The target is a DUF488 family protein from Maribellus.

Target sequence: MIAIRRAYEQKSPDEVFSVFFDRLWPRGLKKQEAQWDLWMKEVAPSVELRKWFNHEIPRWEEFKLLYTRELKQKPQTLQELKKLELQHNQLTLVYAAKDRNHNHALVIKALLDCL

Starting nanobody, numbered sequentially along the chain: QVQLQESGGGLVQAGGSLRLSCAASERLSDNYSMGWFRQGPGKEREFAAAISLDDGSTYYADSVKGRFTISRDNDKNTVYLQMNSLKPDDTAVYYCAAVFSLLLNRAPKEKVWTYWGQGTQVTVSS

Predicted starting complex, target first:
């Protein structure tokens, strides 16, 4: 089972294992106090794709396609995330963006749910 | 998939030294971290040392800090645990572990590790 939450939210009581996967560390949080288990910045969109998207909603549909292509070029990354989900029967994807409906965690979840 | 093989365990007198090796079945990228856990007789498996392969940052349990040193070869296929000033309490099966992730700046919990070796016995006699 795959869940999603923001880095700044309190983790749910149902959360078993969580991975933060933005390229940059969230402002105002110390690493030793983080409410997640691992940081996998390799999963994040490329710097170029993130800058191009710039959280602009009209670009969201194209962002999903482009980021999906980036993730498919990194099959080891998706396989490692799937192994963690299977190992714990649960995986929470943690992201920093404010927009809950237009962020890269949704793309990763869709791909992992198809595996 | 990644398979890990420990070597270098054995019997040593208190105050002595041993060097453990952990060989990965394939070259690991900078996105991995590797570490050592140990399980003494009748005890739970506990963290000993870890290294991030990206920048070589190391982390140690308080019980081994200053006596144990984790290091890696330049090819990142092998990590080592140099154990100096060994005590009988260091007697344990030592396990190598790996994960495709960066470590947080704290002692990593057992649950974060995906790959585990079979273990090598270290026995420290008084």
């Amino acid at each position: 089972m795959i869940a999603i939450r923001r880095a700044y939210e309190q983790k749910s009581p149902d959360e078993v294992f969580s991975v933060f996967f933005d390229r940059l560390w969230p402002r105002g949080l110390k690493k030793q106090e983080a409410q997640w288990d691992l940081w996998m910045k390799e999963v994040a969109p490329s710097v170029e794709l993130r800058k191009w998207f710039n959280h602009e909603i009209p670009r969201w549909e194209e962002f999903k396609l482009l980021y999906t292509r980036e993730l498919k070029q990194k099959p080891q990354t998706l396989q490692e995330l799937k192994k963690l989900e299977l190992q714990h029967n649960q995986l929470t994807l943690v992201y920093a963006a404010k927009d809950r409906n237009h962020n890269h965690a949704l793309v990763i979840k869709a791909l992992l749910d198809c595996l | 998939q990644v398979q890990l093989q420990e070597s270098g365990g054995g019997l040593v007198q208190a105050g002595g030294s041993l060097r453990l090796s952990c060989a990965a079945s394939e070259r690991l990228s900078d996105n991995y971290s590797m570490g050592w856990f140990r399980q003494g007789p009748g005890k739970e498996r506990e963290f000993a040392a870890a290294i991030s392969l990206d920048d070589g940052s190391t982390y140690y349990a308080d019980s081994v800090k200053g006596r144990f040193t984790i290091s890696r070869d330049n090819d990142k296929n092998t990590v080592y645990l140099q154990m100096n000033s060994l005590k009988p309490d260091d007697t344990a099966v030592y396990y190598c572990a790996a994960v495709f992730s960066l470590l947080l700046n704290r002692a990593p919990k057992e649950k974060v590790w995906t790959y585990w070796g079979q273990g090598t016995q270290v026995t420290v006699s008084s």

All structures and binding outcomes here are computed predictions, and none has been measured.

The first mutant combines S101N and L104V in CDR3, and its predicted binding falls below the starting design's. Originally, S101 touches the target's L38 and M40 and hydrogen-bonds to its W39 backbone, while L104 rests against its W25, W36 and D37. The mutant cannot be placed reliably. The larger asparagine may crowd the target, but either mutation could be responsible, so the starting sequence remains the working design.

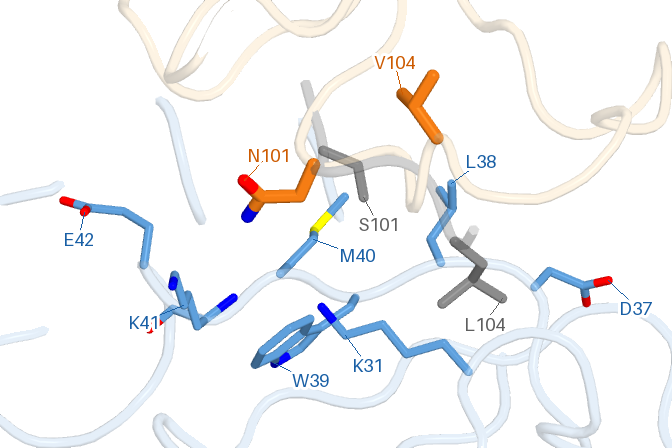
S101N and L104V laid onto the earlier pose near target D37, L38, W39 and M40, with old side chains gray, new ones orange and target residues blue. These views use one predicted model apiece and draw its polar contacts as dashes; only those that persist from model to model count as bonds in the text.

Put simply, N31Y in CDR1 is predicted to make the binder hold less tightly. The asparagine lies against target E42, and with tyrosine no convincing pose emerges. An aromatic ring may be a poor fit there, and N31 stays.

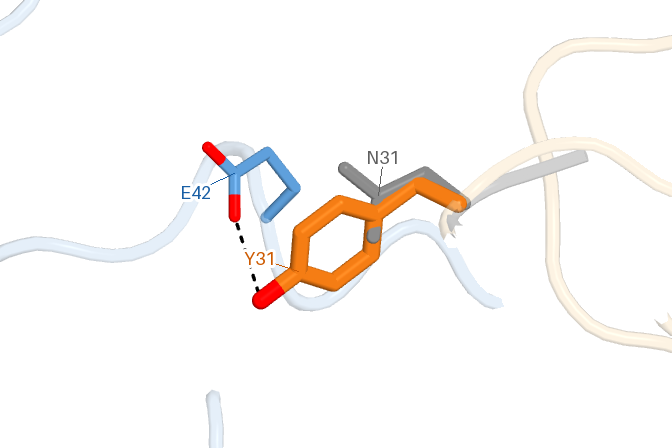
N31Y beside target E42.

Next comes K109P in CDR3, which outperforms the working design in predicted binding. The lysine has no lasting target contact, whereas proline settles against target F17. Binder D54 also gains a salt bridge to target K41, and binder P108 reaches target L38, though a few contacts disappear, including binder K111's with F17. Proline plausibly helps by stiffening the loop and offering a nonpolar face to the aromatic ring. K109P is carried forward.

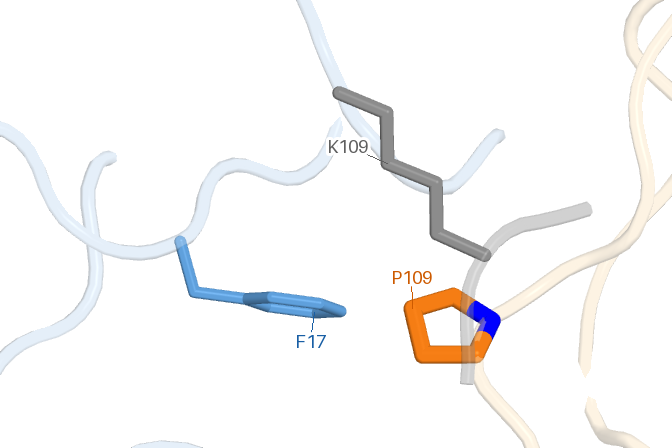
K109P beside target F17.

Applied together, the CDR3 mutations L102F and N105K are predicted to be very damaging to binding. L102 pairs backbone to backbone with target W39 and nestles against that residue and target K41, while N105 hydrogen-bonds to target Q32. The mutant has no trustworthy pose and is dropped. Phenylalanine might disturb the backbone pairing, or lysine might be repelled by target K31.

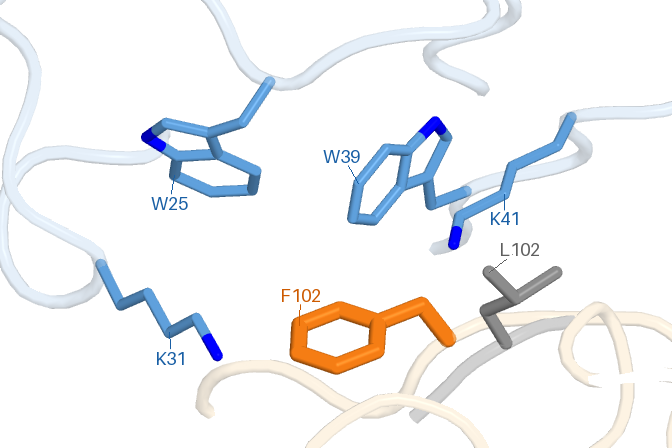
L102F with target W25, K31, W39 and K41.

Pairing L102F with Y115N, also in CDR3, is expected to lower affinity sharply. Y115 hydrogen-bonds to target Q76 in the working design, a reach that asparagine may lack. Again the binder's placement is uncertain, and neither mutation is kept. Two large setbacks cast suspicion on L102F, although neither tests it alone.

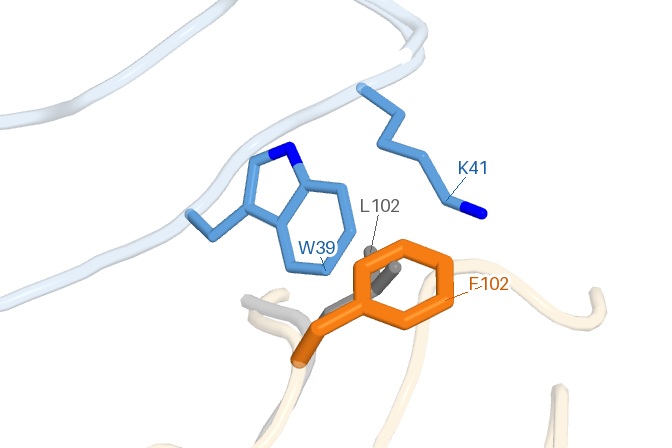
L102F beside target W39 and K41.

With N31S, the binder ranks below the working design in predicted binding. By now N31 touches target M40 and E42 and hydrogen-bonds to the target backbone at K41 and E42. No dependable pose shows what serine does, but it may be too short for those bonds. With both a larger and a smaller replacement faring worse, asparagine seems well fitted and is retained.

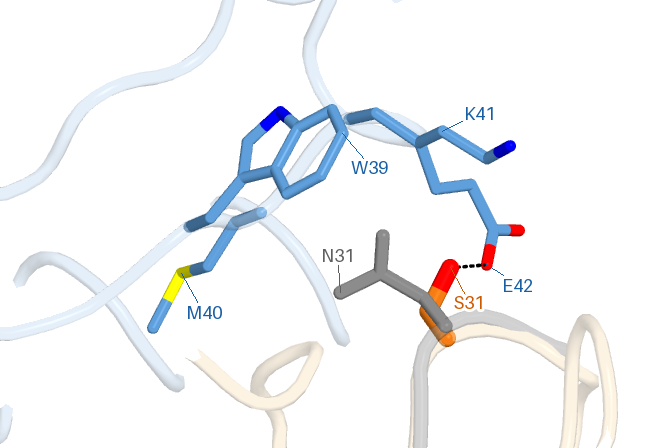
N31S near target W39, M40, K41 and E42.

The CDR3 pair L103E and L104K makes the modelled binding much weaker. L103 only grazes target K31, but L104 lies among the target's W25, W36, D37 and L38. Putting a charge into that largely nonpolar patch could be costly, even with an aspartate nearby. Without a reliable pose or separate tests, the cause remains open, and both are discarded.

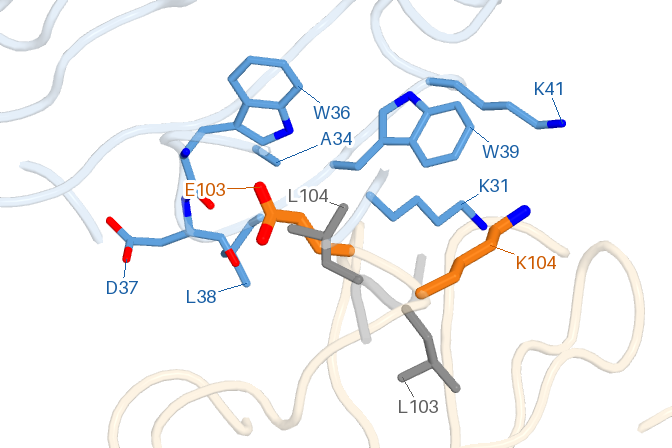
L103E and L104K laid onto the earlier pose, near target K31, W36, D37 and L38.

A mutant carrying Y32Q in CDR1 and L103N falls far short of the working design in predicted binding. Y32 hydrogen-bonds to target Q76, while L103 hardly meets the target. The mutant cannot be positioned with confidence, and these modest contacts do not explain so large a loss. One of the original residues may support a loop's shape, and both stay.

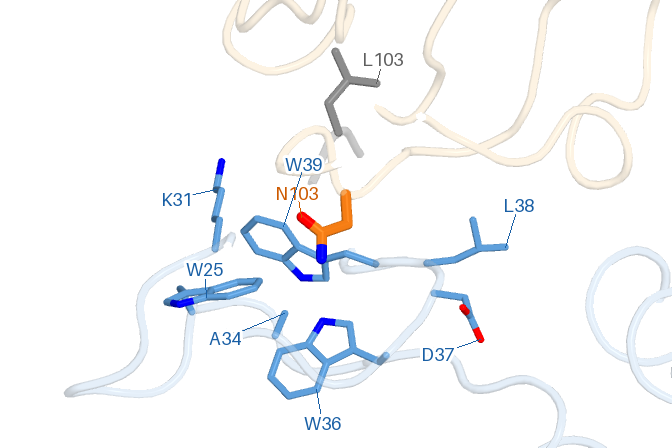
L103N laid onto the earlier pose, near target W25, K31 and W39.

In CDR2, D54S is predicted to be detrimental to binding. Aspartate forms a salt bridge with target K41, whereas the short, neutral serine only brushes it. Binder K111 also loses a contact with target Q87. The missing charge pair is the likeliest explanation, and D54 is kept.

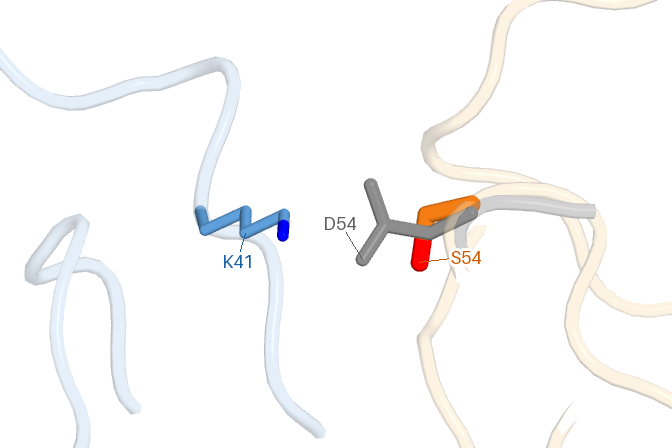
D54S beside target K41.

Together, F100Y and L104V in CDR3 are expected to raise affinity. Tyrosine preserves the ring's contacts with target M40, T77 and E80 and adds hydrogen bonds to target E42 and T77. The smaller valine keeps target W25 and W36 but lets go of D37 and L38, while binder N105 gains hydrogen bonds to the target backbone. The new hydroxyl looks well suited to its polar neighbours, though the credit cannot be divided. Both mutations join the working design.

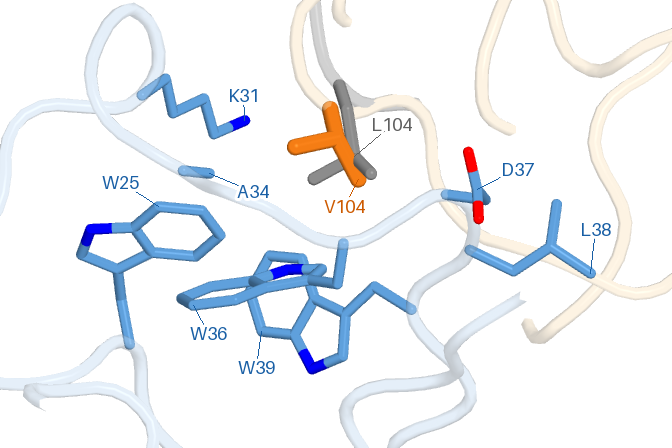
L104V among target W25, W36, D37 and L38.

For Y32W with S101G, predicted binding stands far above the working design's. Tryptophan trades the hydrogen bond to target Q76 for packing against target E80. Glycine gives up serine's bond to the target's W39 backbone and only skims the surface. The pose shifts: binder V99 and V104 gain contact with target L38, while binder S29 and N31 lose some of theirs. Removing a side chain may let CDR3 seat better, and the broader ring may help, but neither effect is isolated. Both are carried forward.

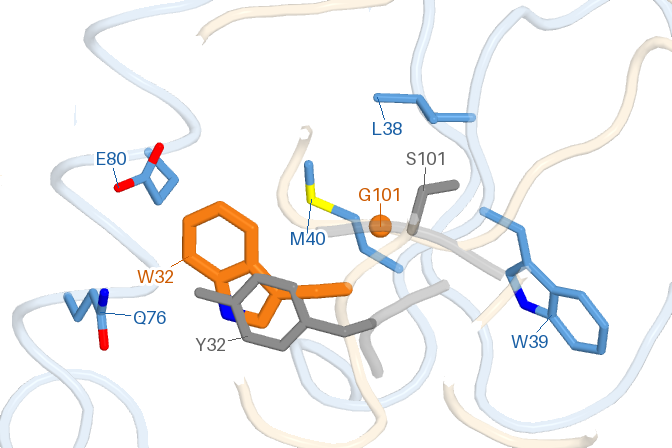
S101G and Y32W with target L38, W39, M40, Q76 and E80.

In short, L102Q is predicted to leave the binder holding about as tightly as before. Glutamine keeps the backbone pairing with target W39 and the contacts with target W39 and K41. It adds a hydrogen bond to the K41 backbone, while binder V112 loses touch with target L38. The position seems to tolerate polarity when the pairing survives, but with no clear gain, leucine stays.

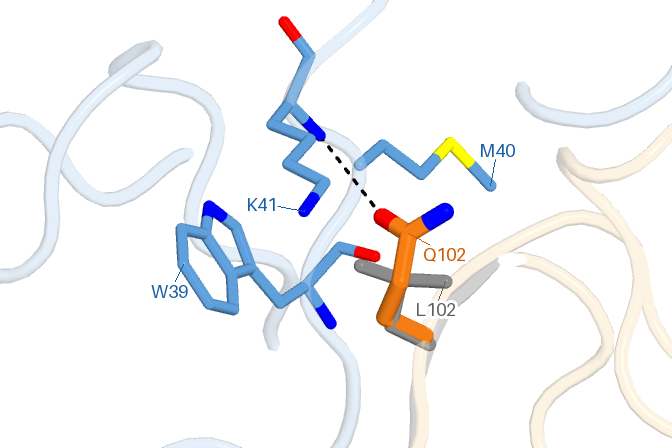
L102Q alongside target W39, M40 and K41.

The binder carrying K111Y in CDR3 roughly matches the working design in computed binding. Both side chains lie against target F17 and H88. Lysine's salt bridge to target D37 becomes a hydrogen bond, and its bond to the target's V16 backbone disappears. New bonds from binder Y111 and T114 to target Q87 may compensate. The working design keeps lysine.

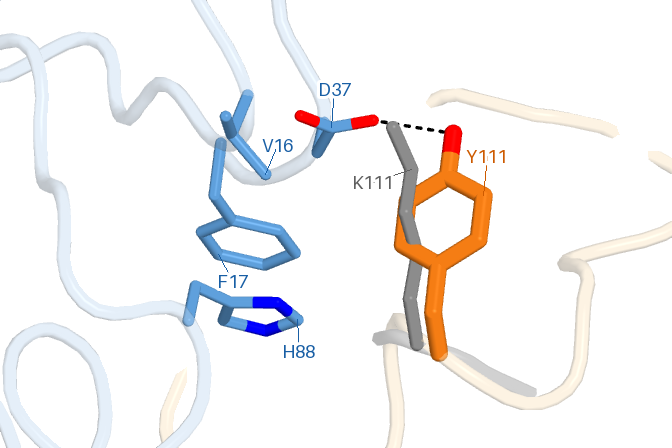
K111Y among target V16, F17, D37 and H88.

Combining L102Q with V112T in CDR3 is predicted to harm binding. Q102 still pairs with target W39. Position 112 leaves target L38 for F17 and L84 and gains hydrogen bonds to target K83 and H88, while binder V99 also loses L38. Since L102Q alone is about neutral, V112T is the likelier cause, perhaps because a hydroxyl suits these nonpolar neighbours poorly. The pair is set aside.

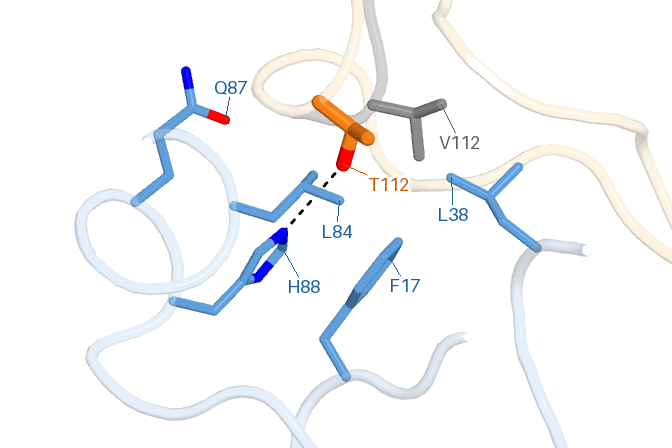
V112T, with the old binder laid onto the new pose, near target F17, L38, L84 and H88.

V104I with W113F, both in CDR3, is expected to leave affinity essentially intact. Isoleucine retains valine's contacts with target W36, D37 and L38 and also reaches W25. Position 113 hydrogen-bonds to target Q87 through its backbone either way, which may explain why a smaller ring is tolerated. Neither mutation is adopted.

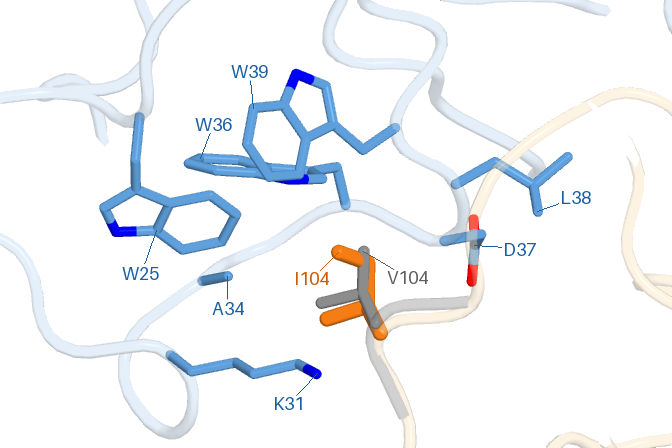
V104I among target W25, W36, D37 and L38.

Set against the working design, Y100H with Y115M comes out behind in predicted binding. Histidine hydrogen-bonds to target E42 and E80 but loses T77. Y115 at this stage hydrogen-bonds to target E80 and K83, whereas methionine finds no stable partner. The pose shifts, and binder W32 comes away from E80. Losing either tyrosine could account for the decline, and both remain.

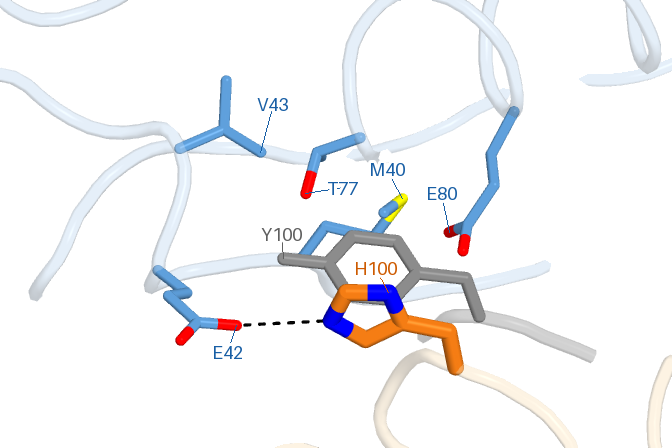
Y100H near target M40, E42, T77 and E80.

V112A with Y115E makes the binder's predicted grip looser. Alanine touches target F17 in place of L38. Glutamate forms a salt bridge with target K83 but sits close to the negatively charged target E80, and binder Y100 loses its bond to target T77. Charge repulsion, reduced nonpolar packing or both may outweigh the new bridge, and the mutations are not kept.

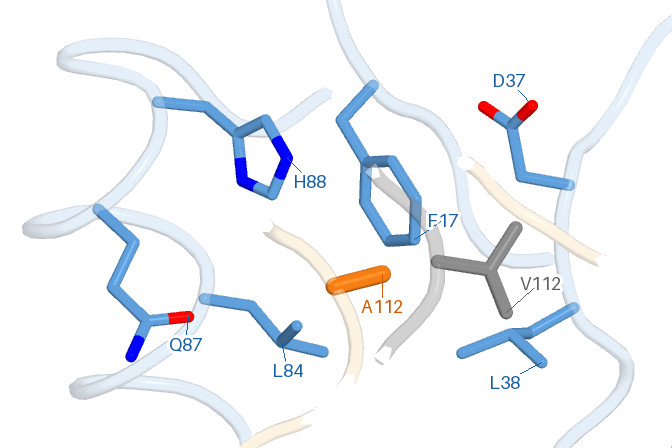
V112A near target F17, L38, L84 and H88.

The best design overall carries Y32W, F100Y, S101G, L104V and K109P. It is predicted to bind far better than the starting nanobody, with a confidently modelled interface.

Final sequence: QVQLQESGGGLVQAGGSLRLSCAASERLSDNWSMGWFRQGPGKEREFAAAISLDDGSTYYADSVKGRFTISRDNDKNTVYLQMNSLKPDDTAVYYCAAVYGLLVNRAPPEKVWTYWGQGTQVTVSS

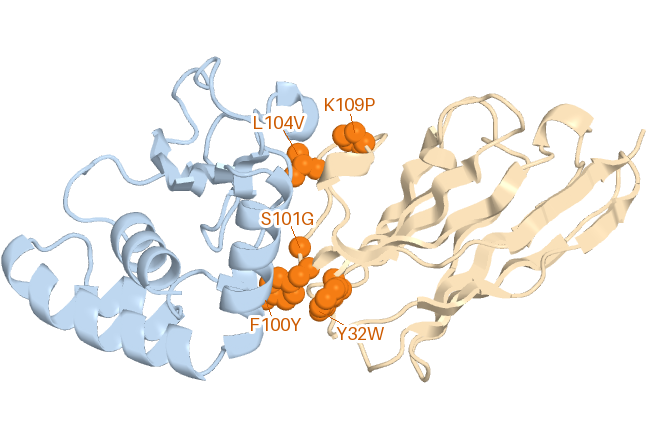
The whole final complex, with the target pale blue, the binder pale orange and side chains that differ from the start as orange spheres.

The predictions favor a binder whose CDR3 lies along the target from W36 to K41. Binder position 102 supplies the backbone pairing with target W39 and accepts leucine or glutamine. Aliphatic side chains cover target L38: valine at binder positions 99 and 112, and valine or isoleucine at 104. Proline is favored at 109, as is glycine at 101 together with tryptophan at 32.

Around that core, the favored binder has tyrosines at 100 and 115, offering rings and hydroxyls to the target helix bearing T77, E80 and K83. It keeps asparagine at 31 beside target E42, aspartate at 54 opposite target K41, and lysine or tyrosine at 111 to reach target D37.

The predictions argue against tyrosine or serine at binder position 31 and against removing the charge at 54. More tentatively, because these mutations come only in pairs, they discourage asparagine at 101, phenylalanine at 102, polar replacements at 103, lysine at 104, a smaller or more polar residue at 112, and giving up either tyrosine, including for an acid at 115 beside target E80.